# Mutating a minibinder against a Halobacteriales oxidoreductase

The target is a molybdopterin-dependent oxidoreductase from Halobacteriales, possibly just one domain of the protein. The binding site combines helices, strands and loops, with hydrophobic side chains lying among many aspartates and glutamates.

Target sequence: MSDTDPATPRESPGRDVRIRGADERSLAAVLDRPDVSTVDRSVSYECLSEGRRNADWLGVPVADLVDAVEVPPATTHLVVESRDGYRSCVAVDEALEGLLALERDGAKLDHPRFLAPGIEGPRAVKDVAALTAVALDPDEDRSEYETSGSDSTDSE

Starting binder, 87 residues: SDEEIERILERLARLVPEAVEAIIRAGDREGLRAFMPLYERAARLFRRPLRGMSPKERRRVLFELRQILFEAYLLVRRALRAARRRR

This is the structural model for those sequences.
């Protein structure tokens, strides 16, 4: 015996972002929690085509995303992965001040963007698909958790 | 780097008094029990002179401070949520 409720339409495709610790939650599930709400922040960011820009962002504090999952106490970094597989590894002390932005200047993003004070360029990841808590050893290089890009060029 | 260590130390210095007050006001015995060893770890690191540490020792201090900051943050957030739910 089964009752089938009508499916609730998805309002935003970006709500399927995965937040990973010892367990895993979707962004949609986190936003359903009564103690989580979106916030507005003015944040500048580097745009490849237009240089430094300021914008008003609406999003979820990364700290609230981390709170929503069971994360190892030894967590040192957060790996931010885009939908196309690009990965950036951000120290937890920087990431906890960050925002997973859903809107820019009042317009919905197709997919969320990661922003944090002091995080520039490739590490302000567009089109986020996942945030994953990781524990690096002191001797590990965070570049082992990142996709190669301009930050790992052969020029020195 | 020494700048990263100082940044984390500043965040802990702001967080710790608020955390202790929130945990005690909420009557959160589990939080206090978890917080005390964490505070003691942080205090030992604060007392170590940074001068004379090898680069390897500095990296280990930095990683331990990050772990302490993150654990303290989680305890504070849990205490604050518990206080709101009590009303």
């Amino acid at each position: 015996m089964s009752d089938t409720d009508p499916a609730t339409p998805r309002e935003s495709p970006g709500r399927d972002v995965r937040i990973r610790g010892a367990d895993e939650r979707s962004l949609a599930a986190v936003l359903d929690r009564p103690d989580v709400s979106t916030v507005d922040r003015s944040v500048s960011y580097e745009c490849l085509s237009e240089g430094r820009r300021n914008a008003d962002w609406l999003g979820v504090p990364v700290a609230d995303l981390v709170d929503a999952v069971e994360v190892p106490p030894a967590t040192t970094h957060l790996v931010v992965e885009s939908r196309d597989g690009y990965r950036s590894c951000v120290a937890v002390d920087e990431a906890l001040e960050g925002l997973l932005a859903l809107e820019r200047d009042g317009a919905k993003l197709d997919h969320p963007r990661f922003l944090a004070p002091g995080i520039e360029g490739p590490r302000a990841v567009k089109d986020v698909a996942a945030l994953t808590a990781v524990a690096l050893d002191p001797d590990e290089d965070r570049s082992e958790y990142e996709t190669s890009g301009s930050d790992s060029t052969d020029s020195e | 780097s020494d700048e990263e260590i100082e940044r984390i130390l500043e965040r802990l210095a702001r967080l710790v008094p608020e955390a202790v007050e929130a945990i005690i006001r909420a009557g959160d015995r589990e939080g206090l029990r978890a917080f005390m060893p964490l505070y003691e770890r942080a205090a030992r690191l604060f007392r170590r002179p940074l001068r004379g540490m090898s680069p390897k020792e500095r990296r280990r201090v930095l990683f331990e401070l990050r772990q302490i900051l993150f654990e303290a943050y989680l305890l504070v957030r849990r205490a604050l949520r518990a206080a709101r739910r009590r009303r």

The binder meets this site mainly through helix 3, with help from helix 1. All structures and outcomes here are computed, not measured. Each round mutates the best design so far, the baseline, and is compared with it.

## Round 1: R60A

Binder R60, on helix 3, only grazes target P138 and D139. With R60A, predicted binding holds about steady. The alanine still brushes P138, and the arginine probably contributes little from this peripheral spot. The baseline keeps R60.

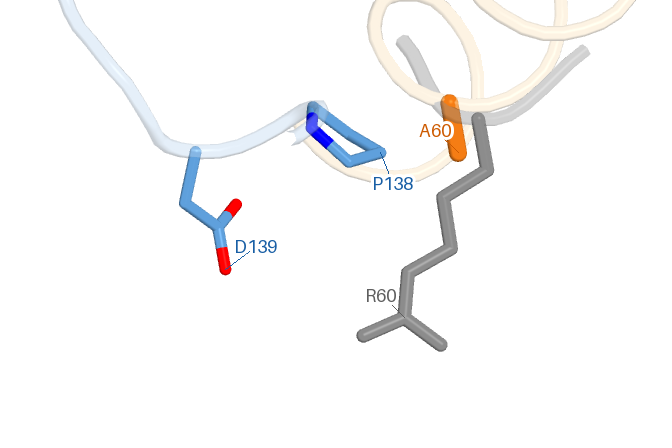
R60A near target P138 and D139, with the old side chain gray, the new one orange and target residues blue. Each close-up shows one of several predicted models, with close polar atoms joined by dashes; the text counts only contacts that most of the models share.

## Round 2: E71Q

Binder E71 rests against P73 in a target loop. Consider E71Q: relative to the baseline, predicted affinity rises.

Glutamine keeps the proline contact, and binder Q67 gains a hydrogen bond to the backbone of target A74, though binder R77 loses its salt bridge to target D67. The likely benefit is shedding a negative charge near an acidic surface while keeping the side chain's shape. E71Q joins the baseline.

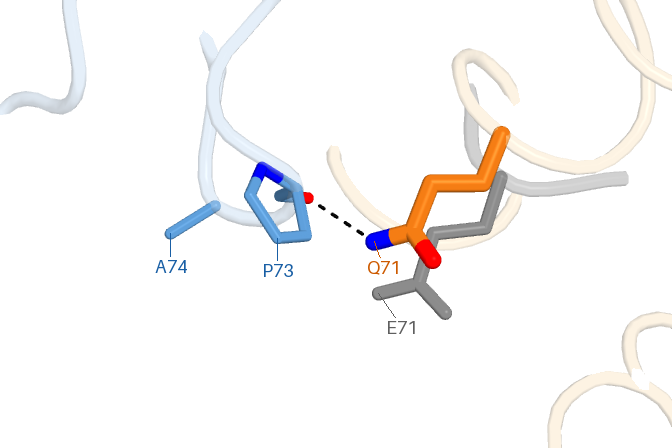
E71Q beside target P73 and A74.

## Round 3: Q67H+R78H

Binder Q67 has that backbone bond and lies against target A74 and T76, while binder R78 forms a salt bridge with target D67. Compared with the baseline, Q67H+R78H produces looser predicted binding.

Binder H67 only skims target P73 and A74, and H78 has no lasting contact. Histidine is usually uncharged and may lack the reach for either job, but the two effects cannot be separated. Neither mutation is kept.

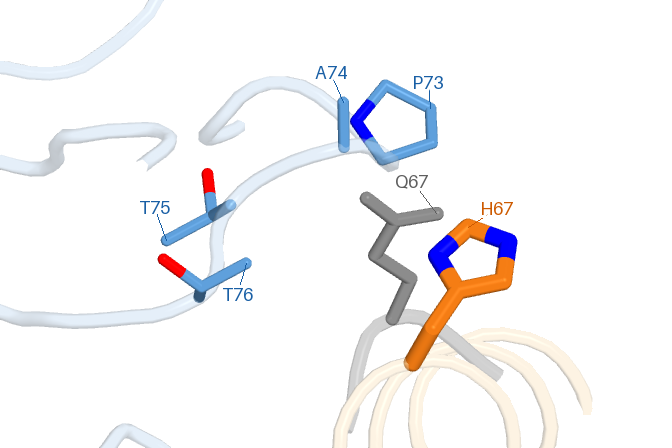
Q67H beside the target stretch from P73 to T76.

## Round 4: R59Y+R77L

Binder R59 lightly touches target P138, and binder R77 contacts target A63 and pairs with D64. R59Y+R77L is predicted to weaken binding.

The tyrosine settles against P138, but the leucine hardly reaches target A63 and D67 and cannot form a salt bridge. Losing that charge pair may outweigh the added packing, although neither mutation is tested alone. Both are dropped.

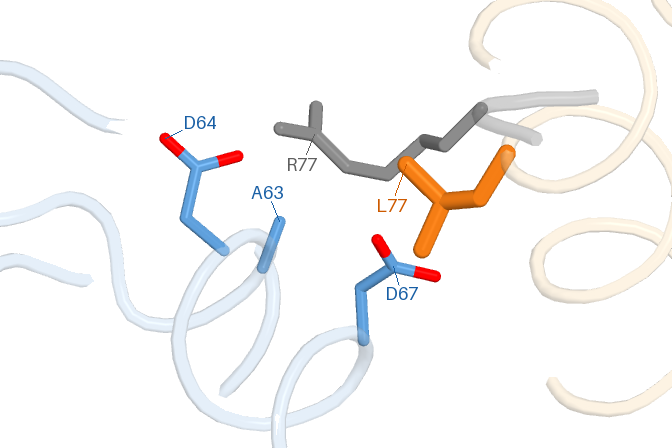
R77L near target A63, D64 and D67.

## Round 5: R81M

Binder R81 forms salt bridges with target D35 and D67, but also sits near the like charge of target R33. With R81M, modelled binding weakens.

Methionine makes no persistent contact. Attraction to the aspartates is apparently worth more than relief from the neighboring arginine, so R81 stays.

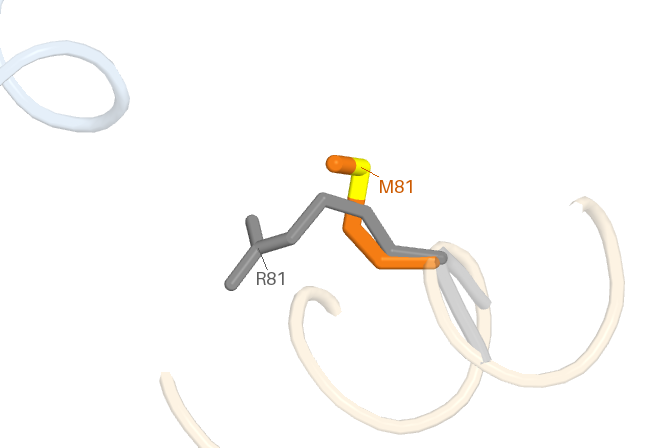
R81M, with the old binder laid onto the new pose and no target residue close enough to draw.

## Round 6: Q67L+R78Y

Consider Q67L+R78Y, which again replaces the binder glutamine bonded to target A74 and the arginine paired with target D67. Expected affinity falls below the baseline's.

Leucine still touches A74 but cannot hydrogen-bond through its side chain, and tyrosine finds no stable partner. Binder F63 also loses contact with target H77 and L136. The missing polar contacts are a plausible cause, without either position being singled out. The pair is discarded.

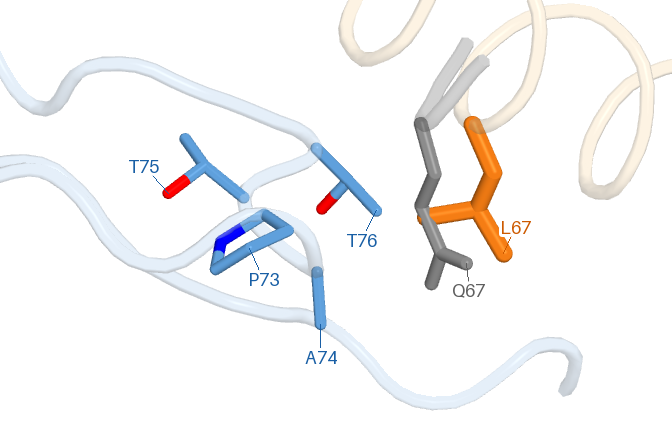
Q67L beside the target stretch from P73 to T76.

## Round 7: R11P

Binder R11, on helix 1, lies against target D93 and E97, hydrogen-bonding to the backbone of the former and forming a salt bridge with the latter. R11P gives looser predicted binding than the baseline.

Proline holds none of these contacts. It also lacks the backbone NH that a helix uses for hydrogen bonding, so local distortion may add to the cost. R11 stays.

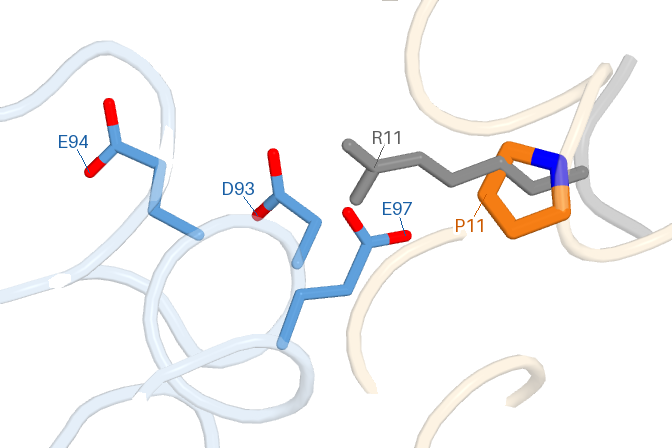
R11P near target D93, E94 and E97.

## Round 8: Y73I

Binder Y73 spans target A63 and L96. The modelling predicts that Y73I weakens binding.

Isoleucine keeps L96 but loses A63. The shorter, branched side chain probably covers less of this hydrophobic patch and offers nothing in return. The baseline keeps tyrosine.

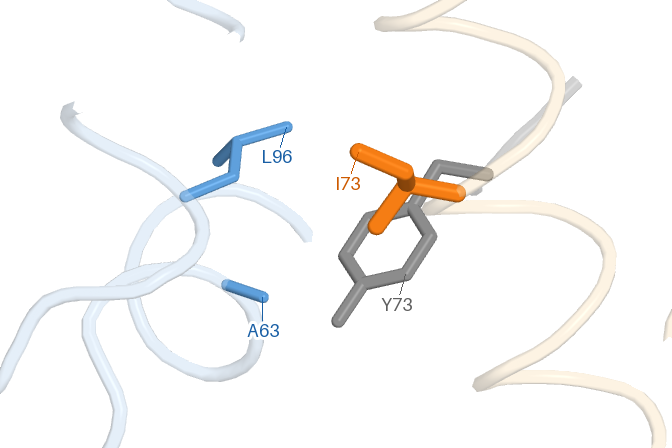
Y73I beside target A63 and L96.

## Round 9: Y73K

The same binder tyrosine, lying across target A63 and L96, now becomes lysine. With Y73K, predicted binding is essentially unchanged.

Lysine also gives up A63, but it touches L96 and reaches target E97 for a salt bridge. That charge pair may supply the compensation isoleucine lacks. With no net gain, the mutation is not adopted.

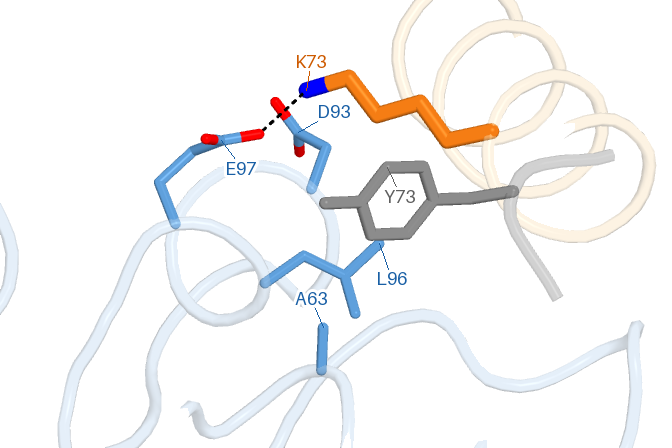
Y73K among target A63, D93, L96 and E97.

## Round 10: R11K+R78N

Binder R11 engages target D93 and E97, and binder R78 pairs with target D67. Consider R11K+R78N: computed affinity stays close to the baseline's.

Lysine preserves the bond to the D93 backbone and forms salt bridges with D93 and E97, so it looks like a workable substitute. Asparagine has no steady contact. Either R78 is dispensable, which would point to binder position 67 in rounds 3 and 6, or gains elsewhere mask its loss. The baseline is unchanged.

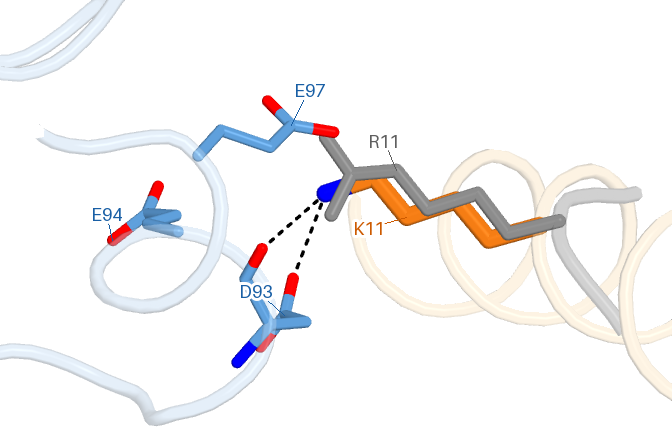
R11K near target D93, E94 and E97.

## Round 11: R66N+Q71W

Binder R66 contacts target A91 and forms a salt bridge with D93, while binder Q71 rests on target P73. R66N+Q71W produces much looser predicted binding than the baseline.

Asparagine touches D93 but loses both A91 and the salt bridge. Tryptophan keeps the P73 contact and even bonds to its backbone. A short polar residue may underfill position 66, or the bulky ring may fit poorly, but the contacts do not explain so large a drop. Neither is kept.

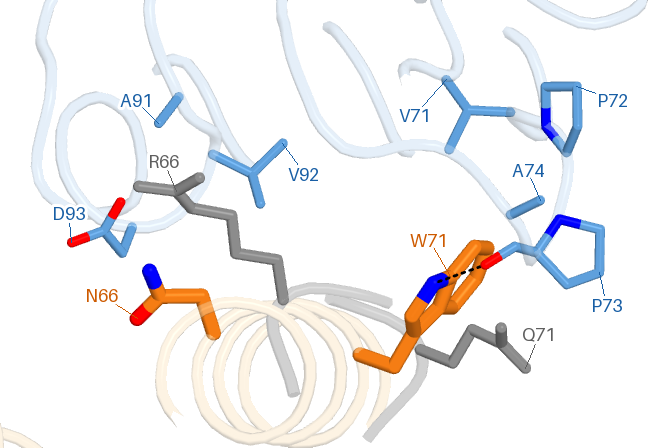
R66N+Q71W near target V71 to A74 and A91 to D93.

## Round 12: L69Y

Binder L69 leans against target D93. L69Y is predicted to strengthen binding.

Tyrosine touches the same aspartate, and nearby binder Y73 gains hydrogen bonds to target D67 and the A63 backbone, while a few packing contacts elsewhere are lost. The larger ring may seat this part of helix 3 better, though its own contacts show no clear cause. L69Y enters the baseline.

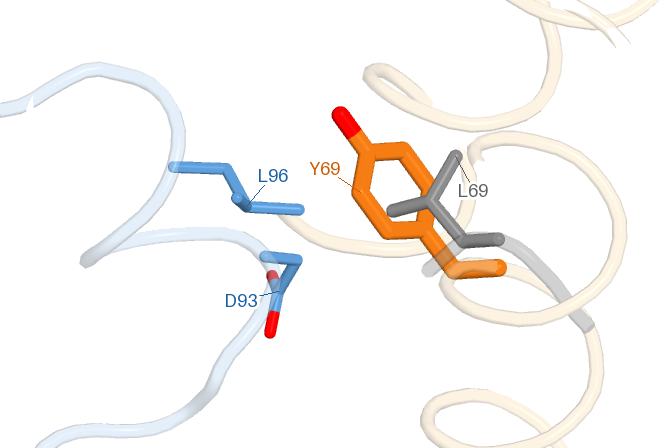
L69Y near target D93 and L96.

## Round 13: R14V

In this baseline, binder R14 on helix 1 forms a salt bridge with target E97. With R14V, predicted binding weakens.

Valine makes no sustained contact, and binder Y73 loses its bond to target D67. A short, neutral side chain presumably cannot stand in for a long cation here. R14 stays.

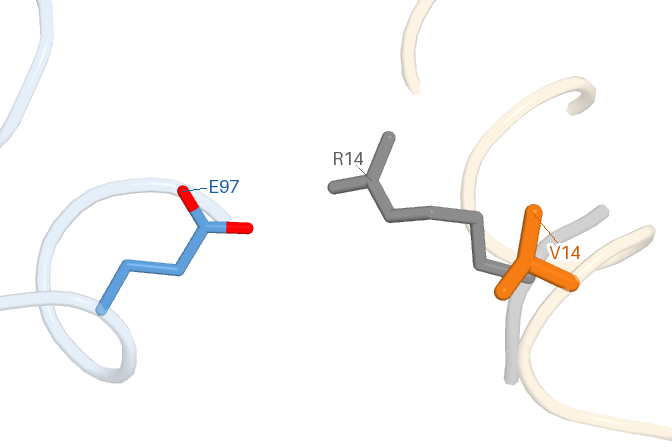
R14V near target E97.

## Round 14: I8Y

Binder I8, also on helix 1, sits against target D93. Consider I8Y: modelled affinity drops relative to the baseline.

The tyrosine adds a hydrogen bond to D93, but binder R66 loses contact with target A91, and binder Y73 loses its bond to the target A63 backbone. The extra bulk may disturb neighboring contacts by more than the new bond repays. I8 is retained.

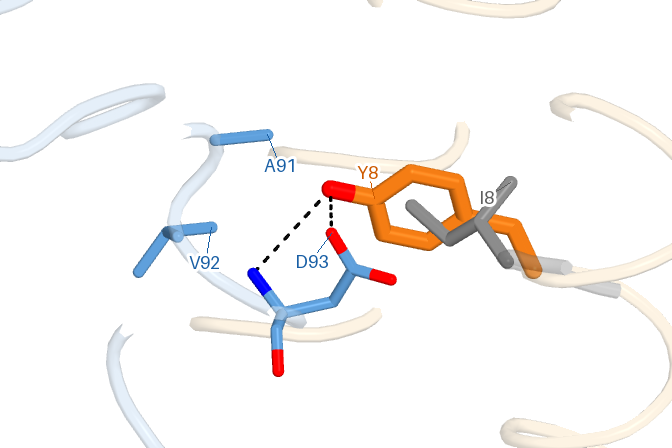
I8Y near target A91, V92 and D93.

## Round 15: F63Y+R66L

Binder F63 lies against target T76 and L136 to P138. Binder R66 now contacts target T76, H77 and A91 and pairs with D93. Compared with the baseline, F63Y+R66L produces much tighter predicted binding.

Binder Y63 keeps the ring's contacts, adds target H77 and hydrogen-bonds to the E140 backbone. Binder L66 nestles against target T76, A91, V92 and D93. Its salt bridge is gone, but binder R7 now pairs with D93, and binder K56 with target D139.

Tyrosine plausibly anchors the loop while leucine fills a partly hydrophobic spot, though neither can take sole credit. The result also suggests that losing the R66 salt bridge is not enough to explain round 11. Both mutations are carried forward.

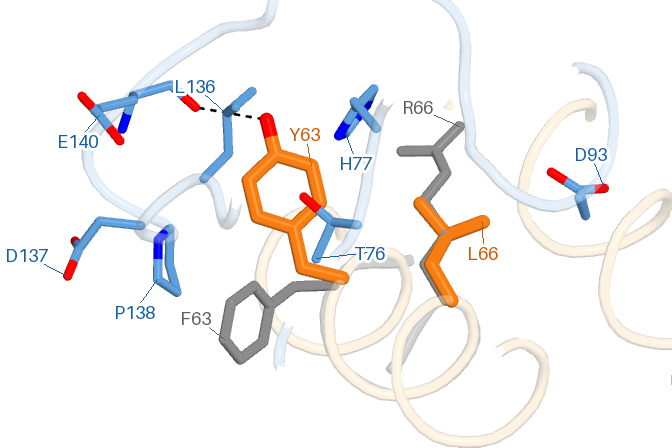
F63Y+R66L among target T76, H77, D93, L136 to P138 and E140.

## Round 16: K56R+Y73F

Binder K56 pairs with target D139, and binder Y73 covers target A63 and L96. K56R+Y73F is predicted to leave binding about the same.

Arginine keeps the salt bridge and adds contact with target P138, while phenylalanine covers the same patch as tyrosine. Binder R59 loses its packing against target E140 and D141. Both swaps preserve the basic chemistry, which probably explains the tie. Neither is adopted.

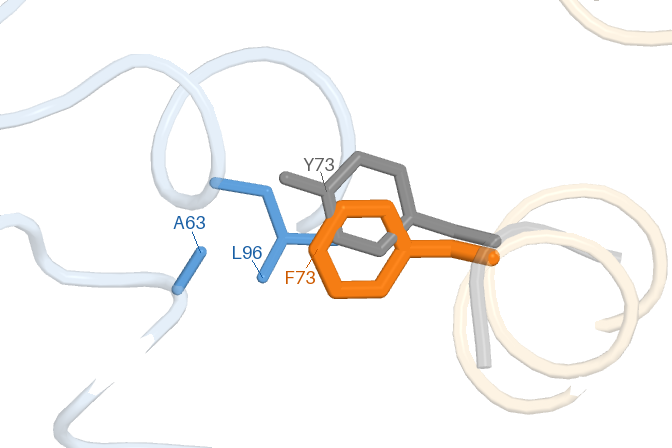
Y73F beside target A63 and L96.

## The best design and what the target wants

The best design is the round 15 baseline, F63Y+R66L+L69Y+E71Q, which has a confidently modelled interface and is predicted to bind far better than the start.

Final sequence: SDEEIERILERLARLVPEAVEAIIRAGDREGLRAFMPLYERAARLFRRPLRGMSPKERRRVLYELLQIYFQAYLLVRRALRAARRRR

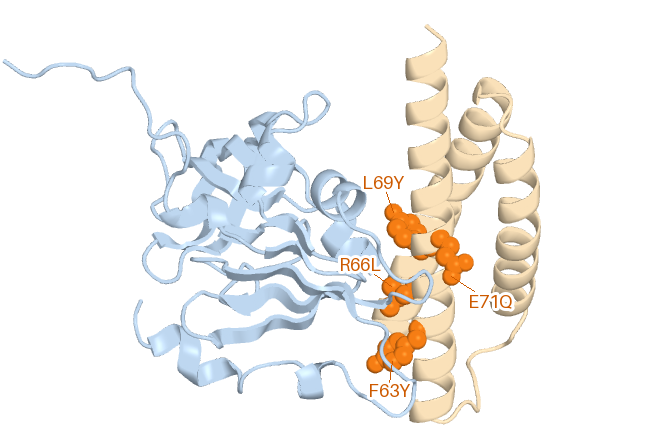
The whole final complex, with the target pale blue, the binder pale orange and side chains that differ from the start as orange spheres.

The predictions favor an aromatic and hydrophobic center on binder helix 3. Y63 links the target's T76 and H77 to its L136 to E140 loop, and is favored together with L66 against target A91 and V92. Tyrosine beats leucine at binder position 69. Binder F70, never mutated, sits among target V66, V71, T75, V92 and L96. Binder position 73 suits an aromatic ring spanning target A63 and L96, or a lysine that reaches E97.

Beside the target's P73 to T76 stretch, the models favor neutral amides: glutamine over glutamate at binder position 71 and, less certainly, the original glutamine at 67.

Around this center, they favor long, positive side chains. Binder R7, R11 and R14 serve the target's D93, E94 and E97 cluster, binder R77 and R81 face target D64 and D67, and a cation at binder position 56 meets target D139. Binder R60 appears optional, and perhaps R78 too.

The predictions argue against proline at binder position 11, tyrosine at 8, isoleucine at 73, the R66N+Q71W combination, and hydrophobic replacements for the arginines at 14, 81 and probably 77.